Scientist: How does a small protein grip a site where loops rich in carboxylates lie beside a patch of nonpolar side chains? The target is a bacterial KTSC domain-containing protein, and the design is a 90-residue minibinder.

Target: MTTHDFIAELRRAPDKSLLFVNADDDTIHVGYHLTEIKAATFDTVDCGGEKNRWNETIMQLWVPDNETSETFMTAGKFLSIYEKVGSMIDVDPAAEVRFEYGDENFFPSNYHVDSITEKIDALRAELRPPQTTCKARDRRAAGASCCC

Starting binder: MKEFLLEAFKGYDPKVEEKSNGTYVEFYIKGSEMYIKVRPAFLKEKDKDGFVVRVTGPKRNGPIAERTFETDDKEEAVRRAKKIAEEWLQ

This is the structural model for those sequences.
């Protein structure tokens, strides 16, 4: 999901609570904070020797050990933080959005957003762990090979 | 646990799903959609097996809330989850 599309979904329902869930319907803990937004650029070389370059927007979530909040942040509150950051750094709206988080139910990772499900009182962002591929093998349908 | 929770939430239009790490319930009280997750867990303070129960849902005139508790009794899990949900919707 691009950063633009993620933000657009939040703008449609600013009064709804923003929940992050995994495939098992575990939630990122109530009282999460958006603690950092990273405009990341990756410069890489794959196993086929080809260079790759792309951007990601990495949003860091964190829950204090002594958090007392019983309620989730609204989409509108999340947007206010995002828009403030947009005045301070150049976030690429075409970049994929990722969520950096870990706890007992969420293996520490930079999660993909698979989808956003609108409920009566909530937006549920469906997080999925990253999977790896071989870019050279994927190009094989286009004539490239992995580890030639 | 799926059959137990289906029966326990009968009358609340429940949807119960088994997950890899526990049982998830969607149910309705006073037109509000509520959620619980019941996870098997070892309860360190009691030194025995039990459950971690998460309750998620709206508070009247407020955003979605979430509360977690531990119990070694599945009937207590249901009773406390319903009590929390009812308190939030007062």
């Amino acid at each position: 999901m691009t950063t633009h599309d993620f933000i657009a979904e939040l703008r449609r329902a600013p009064d709804k609570s923003l929940l992050f869930v995994n495939a098992d319907d575990d939630t990122i803990h109530v009282g999460y904070h958006l603690t950092e937004i990273k405009a990341a650029t990756f410069d890489t070389v794959d196993c086929g020797g080809e260079k790759n370059r792309w951007n990601e927007t990495i949003m860091q979530l964190w829950v204090p050990d002594n958090e007392t909040s019983e309620t989730f942040m609204t989409a509108g509150k999340f947007l206010s933080i995002y828009e403030k950051v947009g005045s301070m750094i150049d976030v690429d709206p075409a970049a994929e959005v990722r969520f950096e988080y870990g706890d007992e139910n969420f293996f520490p990772s930079n999660y993909h957003v698979d989808s956003i499900t609108e409920k009566i009182d909530a937006l549920r962002a469906e997080l999925r762990p990253p999977q790896t591929t071989c870019k050279a093998r994927d190009r094989r349908a286009a004539g490239a090979s992995c580890c030639c | 646990m799926k059959e137990f929770l289906l029966e326990a939430f009968k009358g609340y239009d429940p949807k119960v799903e088994e997950k890899s790490n526990g049982t998830y319930v969607e149910f309705y009280i006073k037109g509000s959609e509520m959620y619980i997750k019941v996870r098997p867990a070892f309860l360190k303070e009691k030194d025995k097996d039990g459950f971690v129960v998460r309750v998620t849902g709206p508070k009247r005139n407020g955003p979605i809330a979430e509360r977690t508790f531990e119990t070694d009794d599945k009937e207590e899990a249901v009773r406390r989850a319903k009590k929390i949900a009812e308190e939030w919707l007062q």

Colleague: All structures and binding outcomes here are computational estimates, and none has been measured. The binder's first five strands and a loop face the target's acidic Asp24, Asp25 and Asp26 and nearby residues. Its sixth strand makes backbone hydrogen bonds to the target's Ser17, Glu70 and Phe72. The starting binder is our working design until a mutant outperforms it.

Scientist: Could K19R, K59M and A65E weaken the interaction with the target?

Colleague: Yes, they likely weaken it greatly, and no reliable bound structure emerges. The binder's Lys19 and Lys59 form salt bridges with the target's Asp25 and Glu70, respectively. Arginine keeps its charge, but methionine cannot, and Glu65 may add repulsion beside Glu70.

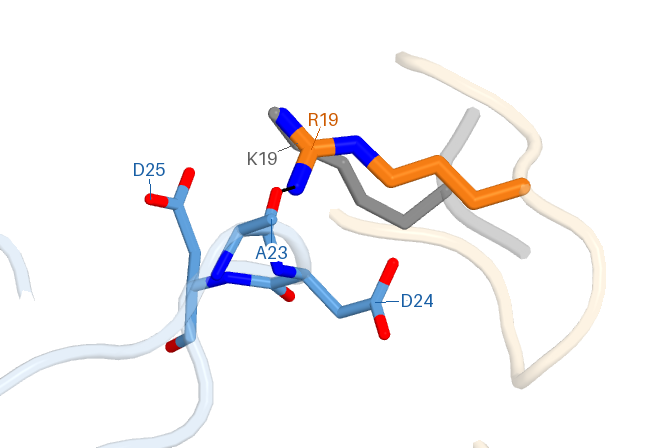
K19R near the target's Ala23, Asp24 and Asp25, with the old side chain gray, the new one orange and target residues blue. Dashes in these pictures mark polar contacts in a single prediction; some don't hold up in repeat predictions, and the text doesn't count them.

Scientist: Could K37L with A65V give the binder a tighter hold?

Colleague: No, the predicted hold is far looser, with no dependable placement. The binder's Lys37 hydrogen-bonds to the target's Asp24 backbone and pairs with Asp26, and leucine can do neither. Valine also adds bulk where Ala65 rests against the target's Glu70.

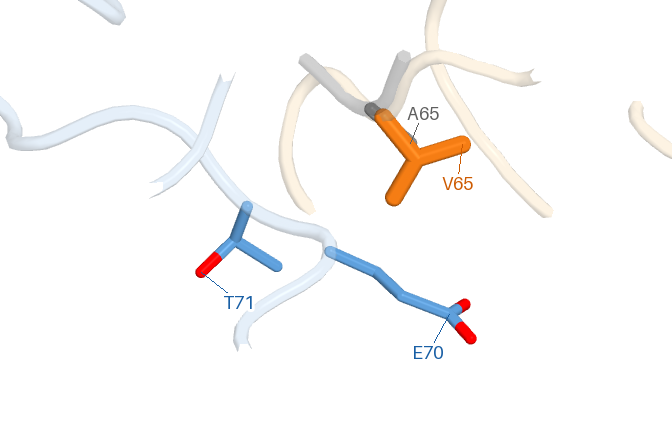
A65V beside the target's Glu70 and Thr71.

Scientist: Is the E26I, P63I, E66L mutant stronger or weaker than the working design?

Colleague: Much weaker in the prediction, and its position is uncertain. The binder's Glu26 pairs with the target's Lys119, Pro63 lies against Thr71, and Glu66 hydrogen-bonds to Thr27. Replacing both glutamates with hydrocarbon side chains plausibly costs those polar links.

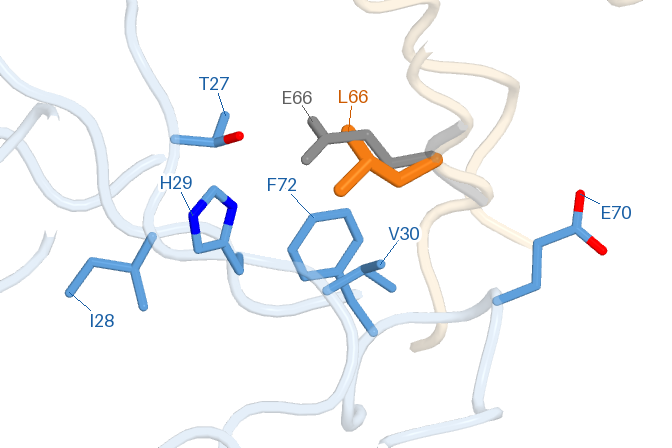
E66L overlaid on the earlier pose, near the target's Thr27, Val30, Glu70 and Phe72.

Scientist: Could E26R and I36M weaken the interaction?

Colleague: Yes, they likely weaken it. Arg26 loses the salt bridge to the target's Lys119 and may repel it, while binder position 36 makes no lasting contact either way. The binder's Lys19, Tyr24 and Lys37 gain hydrogen bonds, but Ser20 loses its bonds to the target's Asp24.

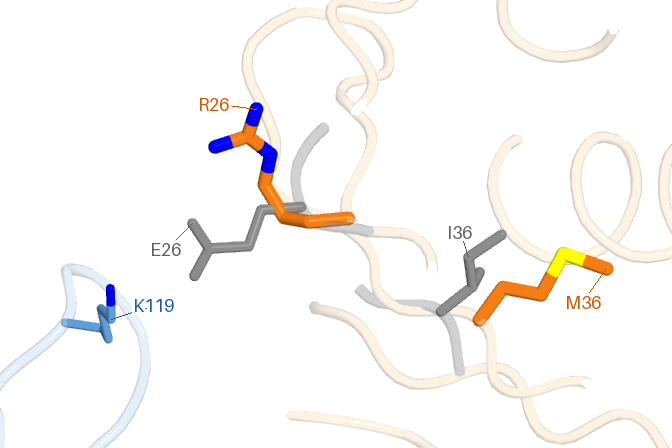
E26R and I36M, shown with the target's Lys119.

Scientist: Could N21H, Y24H and K37E tighten the hold?

Colleague: No, a far looser hold is expected, without a convincing complex. The binder's Asn21 and Lys37 both engage the target's Asp26, and Tyr24 leans on Asp25. Putting glutamate among those carboxylates looks costly, though the histidines may contribute.

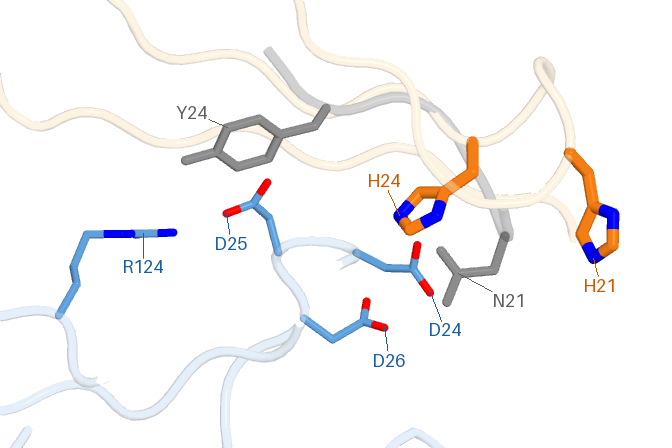
N21H and Y24H overlaid on the earlier pose, near the target's Asp24, Asp25 and Asp26.

Scientist: Is the Y24I, E26L mutant stronger or weaker?

Colleague: It is predicted to be much weaker, with no settled binding mode. Isoleucine replaces the ring lying on the target's Asp25, and leucine cannot pair with Lys119. Either change could be responsible.

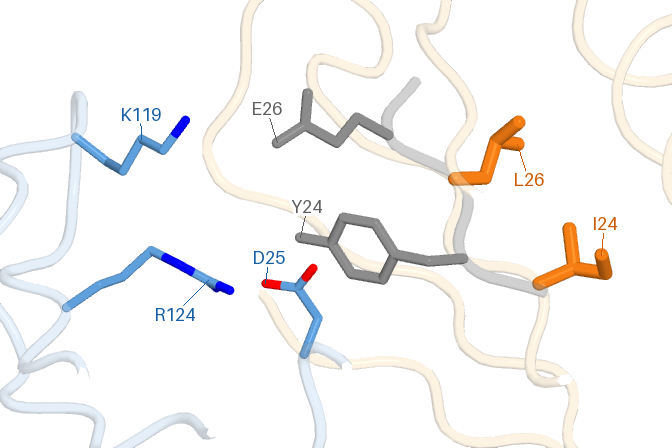
Y24I and E26L overlaid on the earlier pose, with the target's Asp25, Lys119 and Arg124.

Scientist: Could Y24F, R39H and I64A weaken the interaction?

Colleague: Yes, likely by a lot, and the modelled complex is unreliable. The binder's Ile64 nestles among the target's Ser17, Leu19, Phe72 and Asp121, a space alanine probably underfills. The mutant also drops Tyr24's hydroxyl and replaces Arg39, which hydrogen-bonds to the target's Asn105.

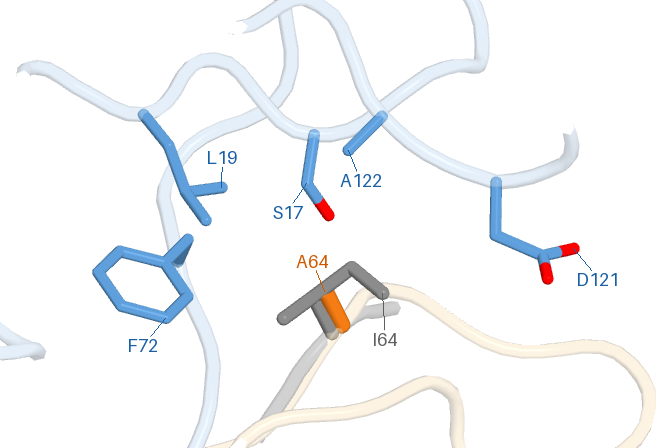
I64A among the target's Ser17, Leu19, Phe72, Asp121 and Ala122.

Scientist: Could A65V with E66S give a tighter hold?

Colleague: No, the computed hold is far looser, with no clear docking position. Besides bonding to the target's Thr27, the binder's Glu66 lies across Val30 and Phe72. Serine may be too short for that, and valine may crowd the target's Glu70.

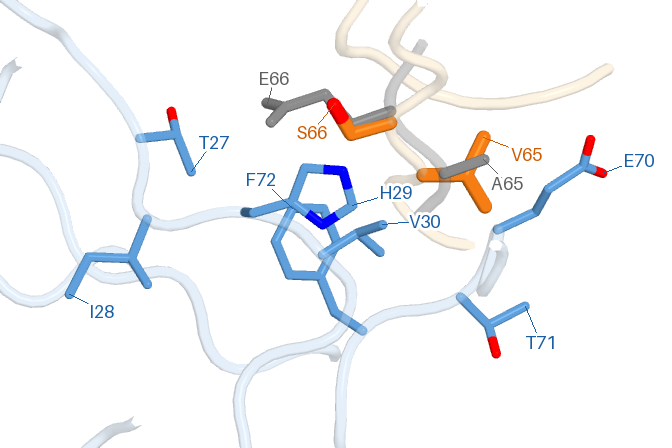
E66S and A65V near the target's Thr27, Val30, Glu70 and Phe72.

Scientist: Is the P58Q, A65V, E66S mutant stronger or weaker than the working design?

Colleague: Much weaker by prediction, again with an uncertain structure. Glutamine replaces the proline resting on the target's Asp121. The other two mutations already fare badly together, so this says little about glutamine itself.

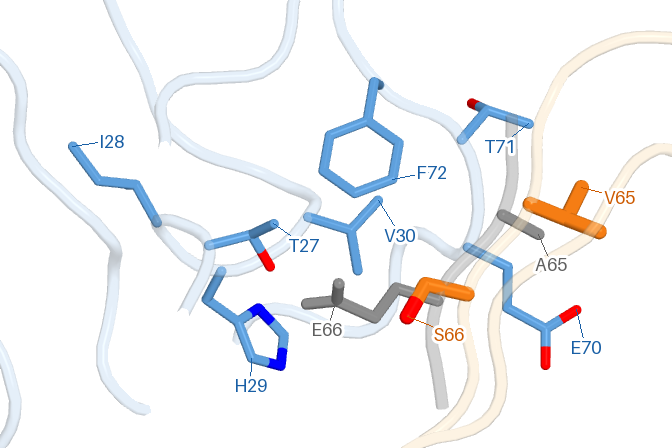
E66S and A65V beside the target's Val30, Glu70, Thr71 and Phe72.

Scientist: Could Y24L, K59L and W88F weaken the interaction?

Colleague: Unlikely; they should strengthen it greatly, and this becomes the working design. Leu24 still rests on the target's Asp25. Leu59 and Phe88 give up a salt bridge and a hydrogen bond to the target's Glu70, and Leu59 only grazes Thr71.

Elsewhere, the binder's Arg54 gains a salt bridge to Asp25 as Lys19 loses its own, Glu17 is no longer close to that like charge, and Ile64 reaches the target's Ala122. Better charge matching and packing may explain the gain, but no single mutation can claim it.

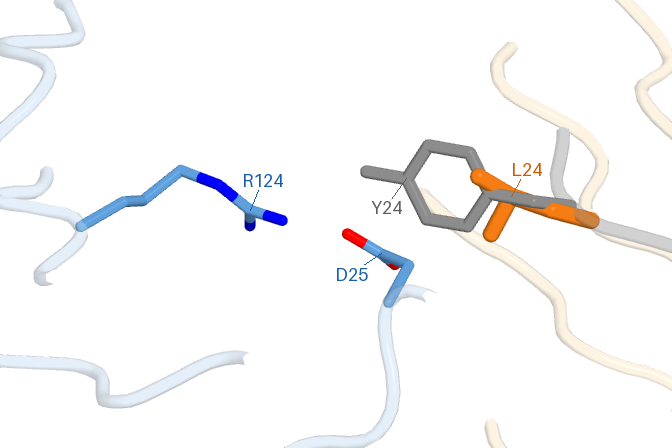
Y24L beside the target's Asp25 and Arg124.

Scientist: Could N21S with I64Y tighten the hold?

Colleague: No, it is expected to be far looser, with no trustworthy arrangement. Tyrosine may be too large for Ile64's place by the target's Leu19, Phe72 and Ala122. Serine may also fall short of Asn21's hydrogen bond to the target's Asp26.

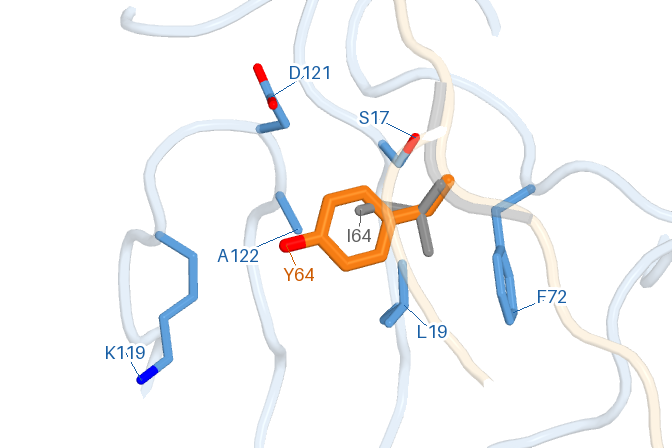
I64Y among the target's Leu19, Phe72, Asp121 and Ala122.

Scientist: Is the K19E, R67K mutant stronger or weaker?

Colleague: The prediction is much weaker, with placement unresolved. The binder's Lys19 now bonds to the target's Ala23 backbone and lies against Asp24, where glutamate is probably repelled. Lys67 keeps the charge but may not reproduce Arg67's packing and salt bridge with the target's Glu70.

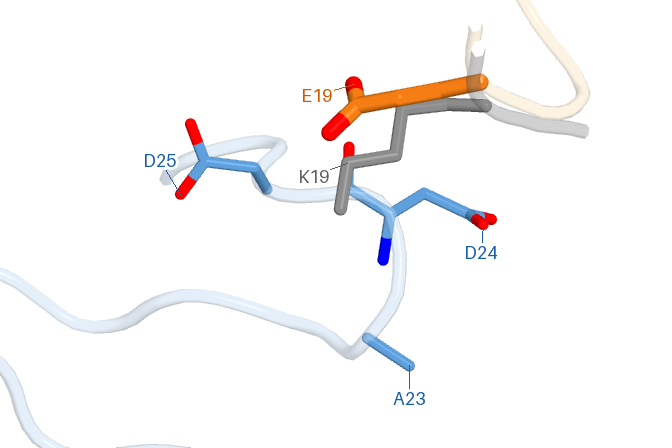
K19E near the target's Ala23, Asp24 and Asp25.

Scientist: Could Y35L and P63S weaken the interaction?

Colleague: Unlikely; they should strengthen it, and both pass into the working design. Ser63 sits against the target's Thr71 as proline does. Leu35, like tyrosine, only brushes the target's Asp25 and Arg124, and it no longer grazes Lys119. These contacts do not explain the gain.

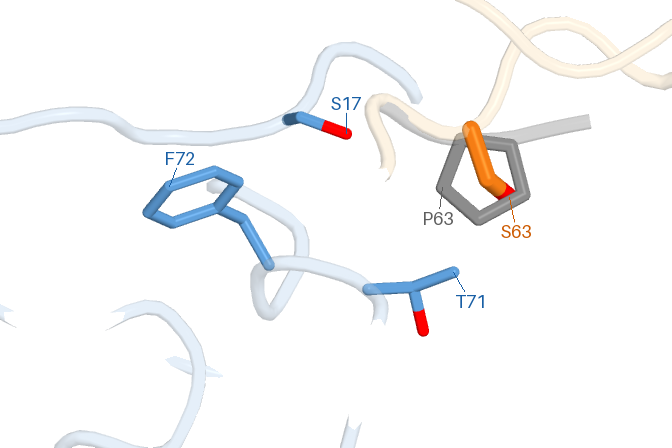
P63S near the target's Ser17, Thr71 and Phe72.

Scientist: Could P58S with I64V give a tighter hold?

Colleague: No, the predicted hold stays similar, so the working design stands. Ser58 gains a hydrogen bond and packing with the target's Asp121, which proline hardly reaches. Val64 keeps isoleucine's backbone bonds and most of its packing but loses the target's Ala122. The effects may offset each other.

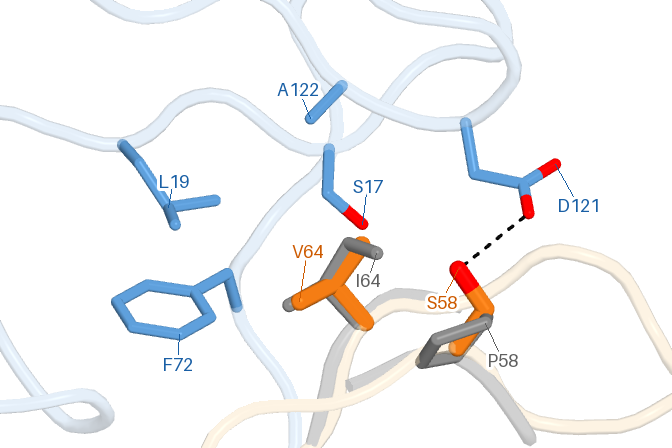
I64V and P58S with the target's Leu19, Phe72, Asp121 and Ala122.

Scientist: Is the K19E, R39K mutant stronger or weaker?

Colleague: Much weaker, as modelled. Lys39 gains a hydrogen bond to the target's Asn105, but Glu19 loses contact with Ala23 and Asp24, and neighbouring Ser20 loses its backbone bond to Asp24. Both K19E mutants fare badly, which suggests repulsion from the acidic loop.

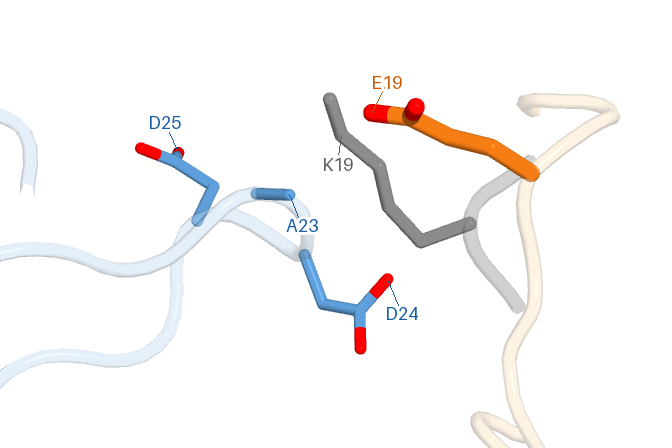
K19E beside the target's Ala23, Asp24 and Asp25.

Scientist: Could P58Y and A65H weaken the interaction?

Colleague: Yes, likely severely, and no credible complex appears. The binder's Pro58 only skims the target's Asp121, and Ala65 skims Glu70 and Thr71. Aromatic rings there may crowd the interface or disturb the binder's strands.

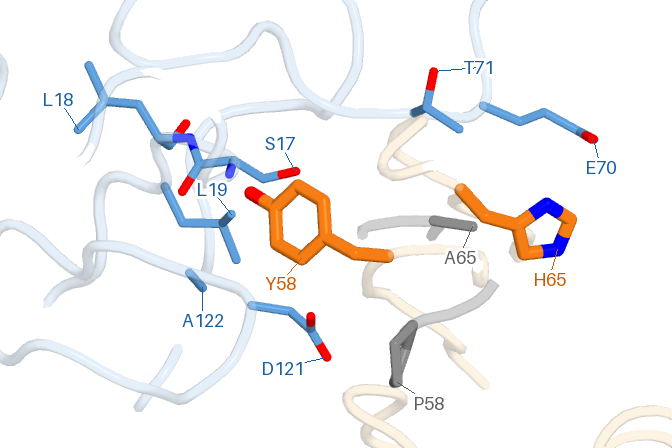
P58Y and A65H overlaid on the earlier pose, near the target's Glu70, Thr71 and Asp121.

Scientist: Could N21S, P58N and I64T tighten the hold?

Colleague: No, the expected hold is far looser, and the binding mode is uncertain. Threonine is shaped like valine but brings a hydroxyl toward the target's nonpolar Leu19 and Phe72, which may be unfavorable. Serine again risks the bond to the target's Asp26, and the role of Asn58 near Asp121 is unclear.

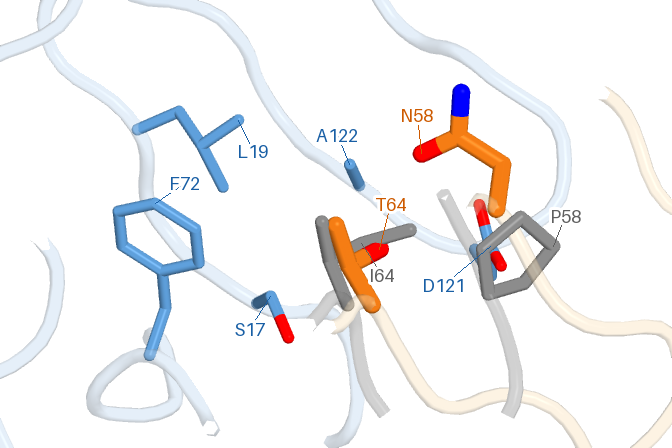
I64T and P58N with the target's Leu19, Phe72, Asp121 and Ala122.

Scientist: Which design comes out best overall?

Colleague: The one carrying Y24L, Y35L, K59L, P63S and W88F. It has a confidently modelled interface and is predicted to bind far better than the start.

Final binder: MKEFLLEAFKGYDPKVEEKSNGTLVEFYIKGSEMLIKVRPAFLKEKDKDGFVVRVTGPLRNGSIAERTFETDDKEEAVRRAKKIAEEFLQ

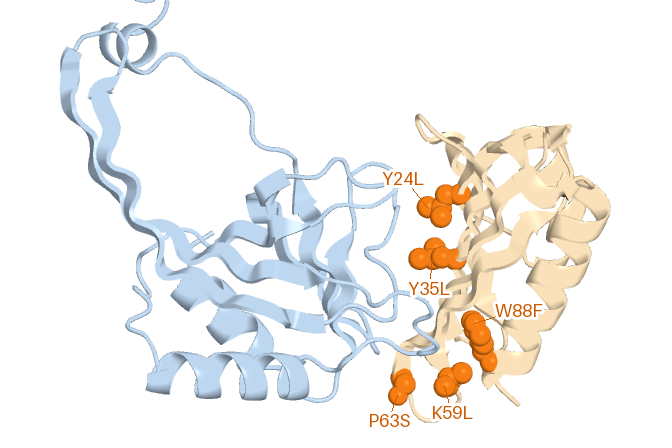
The final complex, with the target pale blue, the binder pale orange and side chains that differ from the start as orange spheres.

Scientist: So what does this target want from a binder?

Colleague: At its acidic loop, the predictions favor positive charges and hydrogen-bond donors: the binder's Lys19, Ser20, Asn21, Lys37 and Arg54, with Leu24 resting on the target's Asp25. The target's Lys119 takes an acidic partner, Glu33 in the final design.

On the sixth strand, they favor a medium-sized, branched nonpolar residue at 64, isoleucine or perhaps valine, against the target's Leu19 and Phe72. Around it sit Ser63 against the target's Thr71, a small Ala65, Glu66 reaching Thr27, and Arg67 against Glu70. Polar bonds from binder positions 59 and 88 to Glu70 appear dispensable.

The predictions argue against acids at 19 or 37, a tiny, polar or aromatic residue at 64, added bulk at 65, and replacing Glu26 or Glu66. Because every mutant combines mutations, each of these preferences is an inference.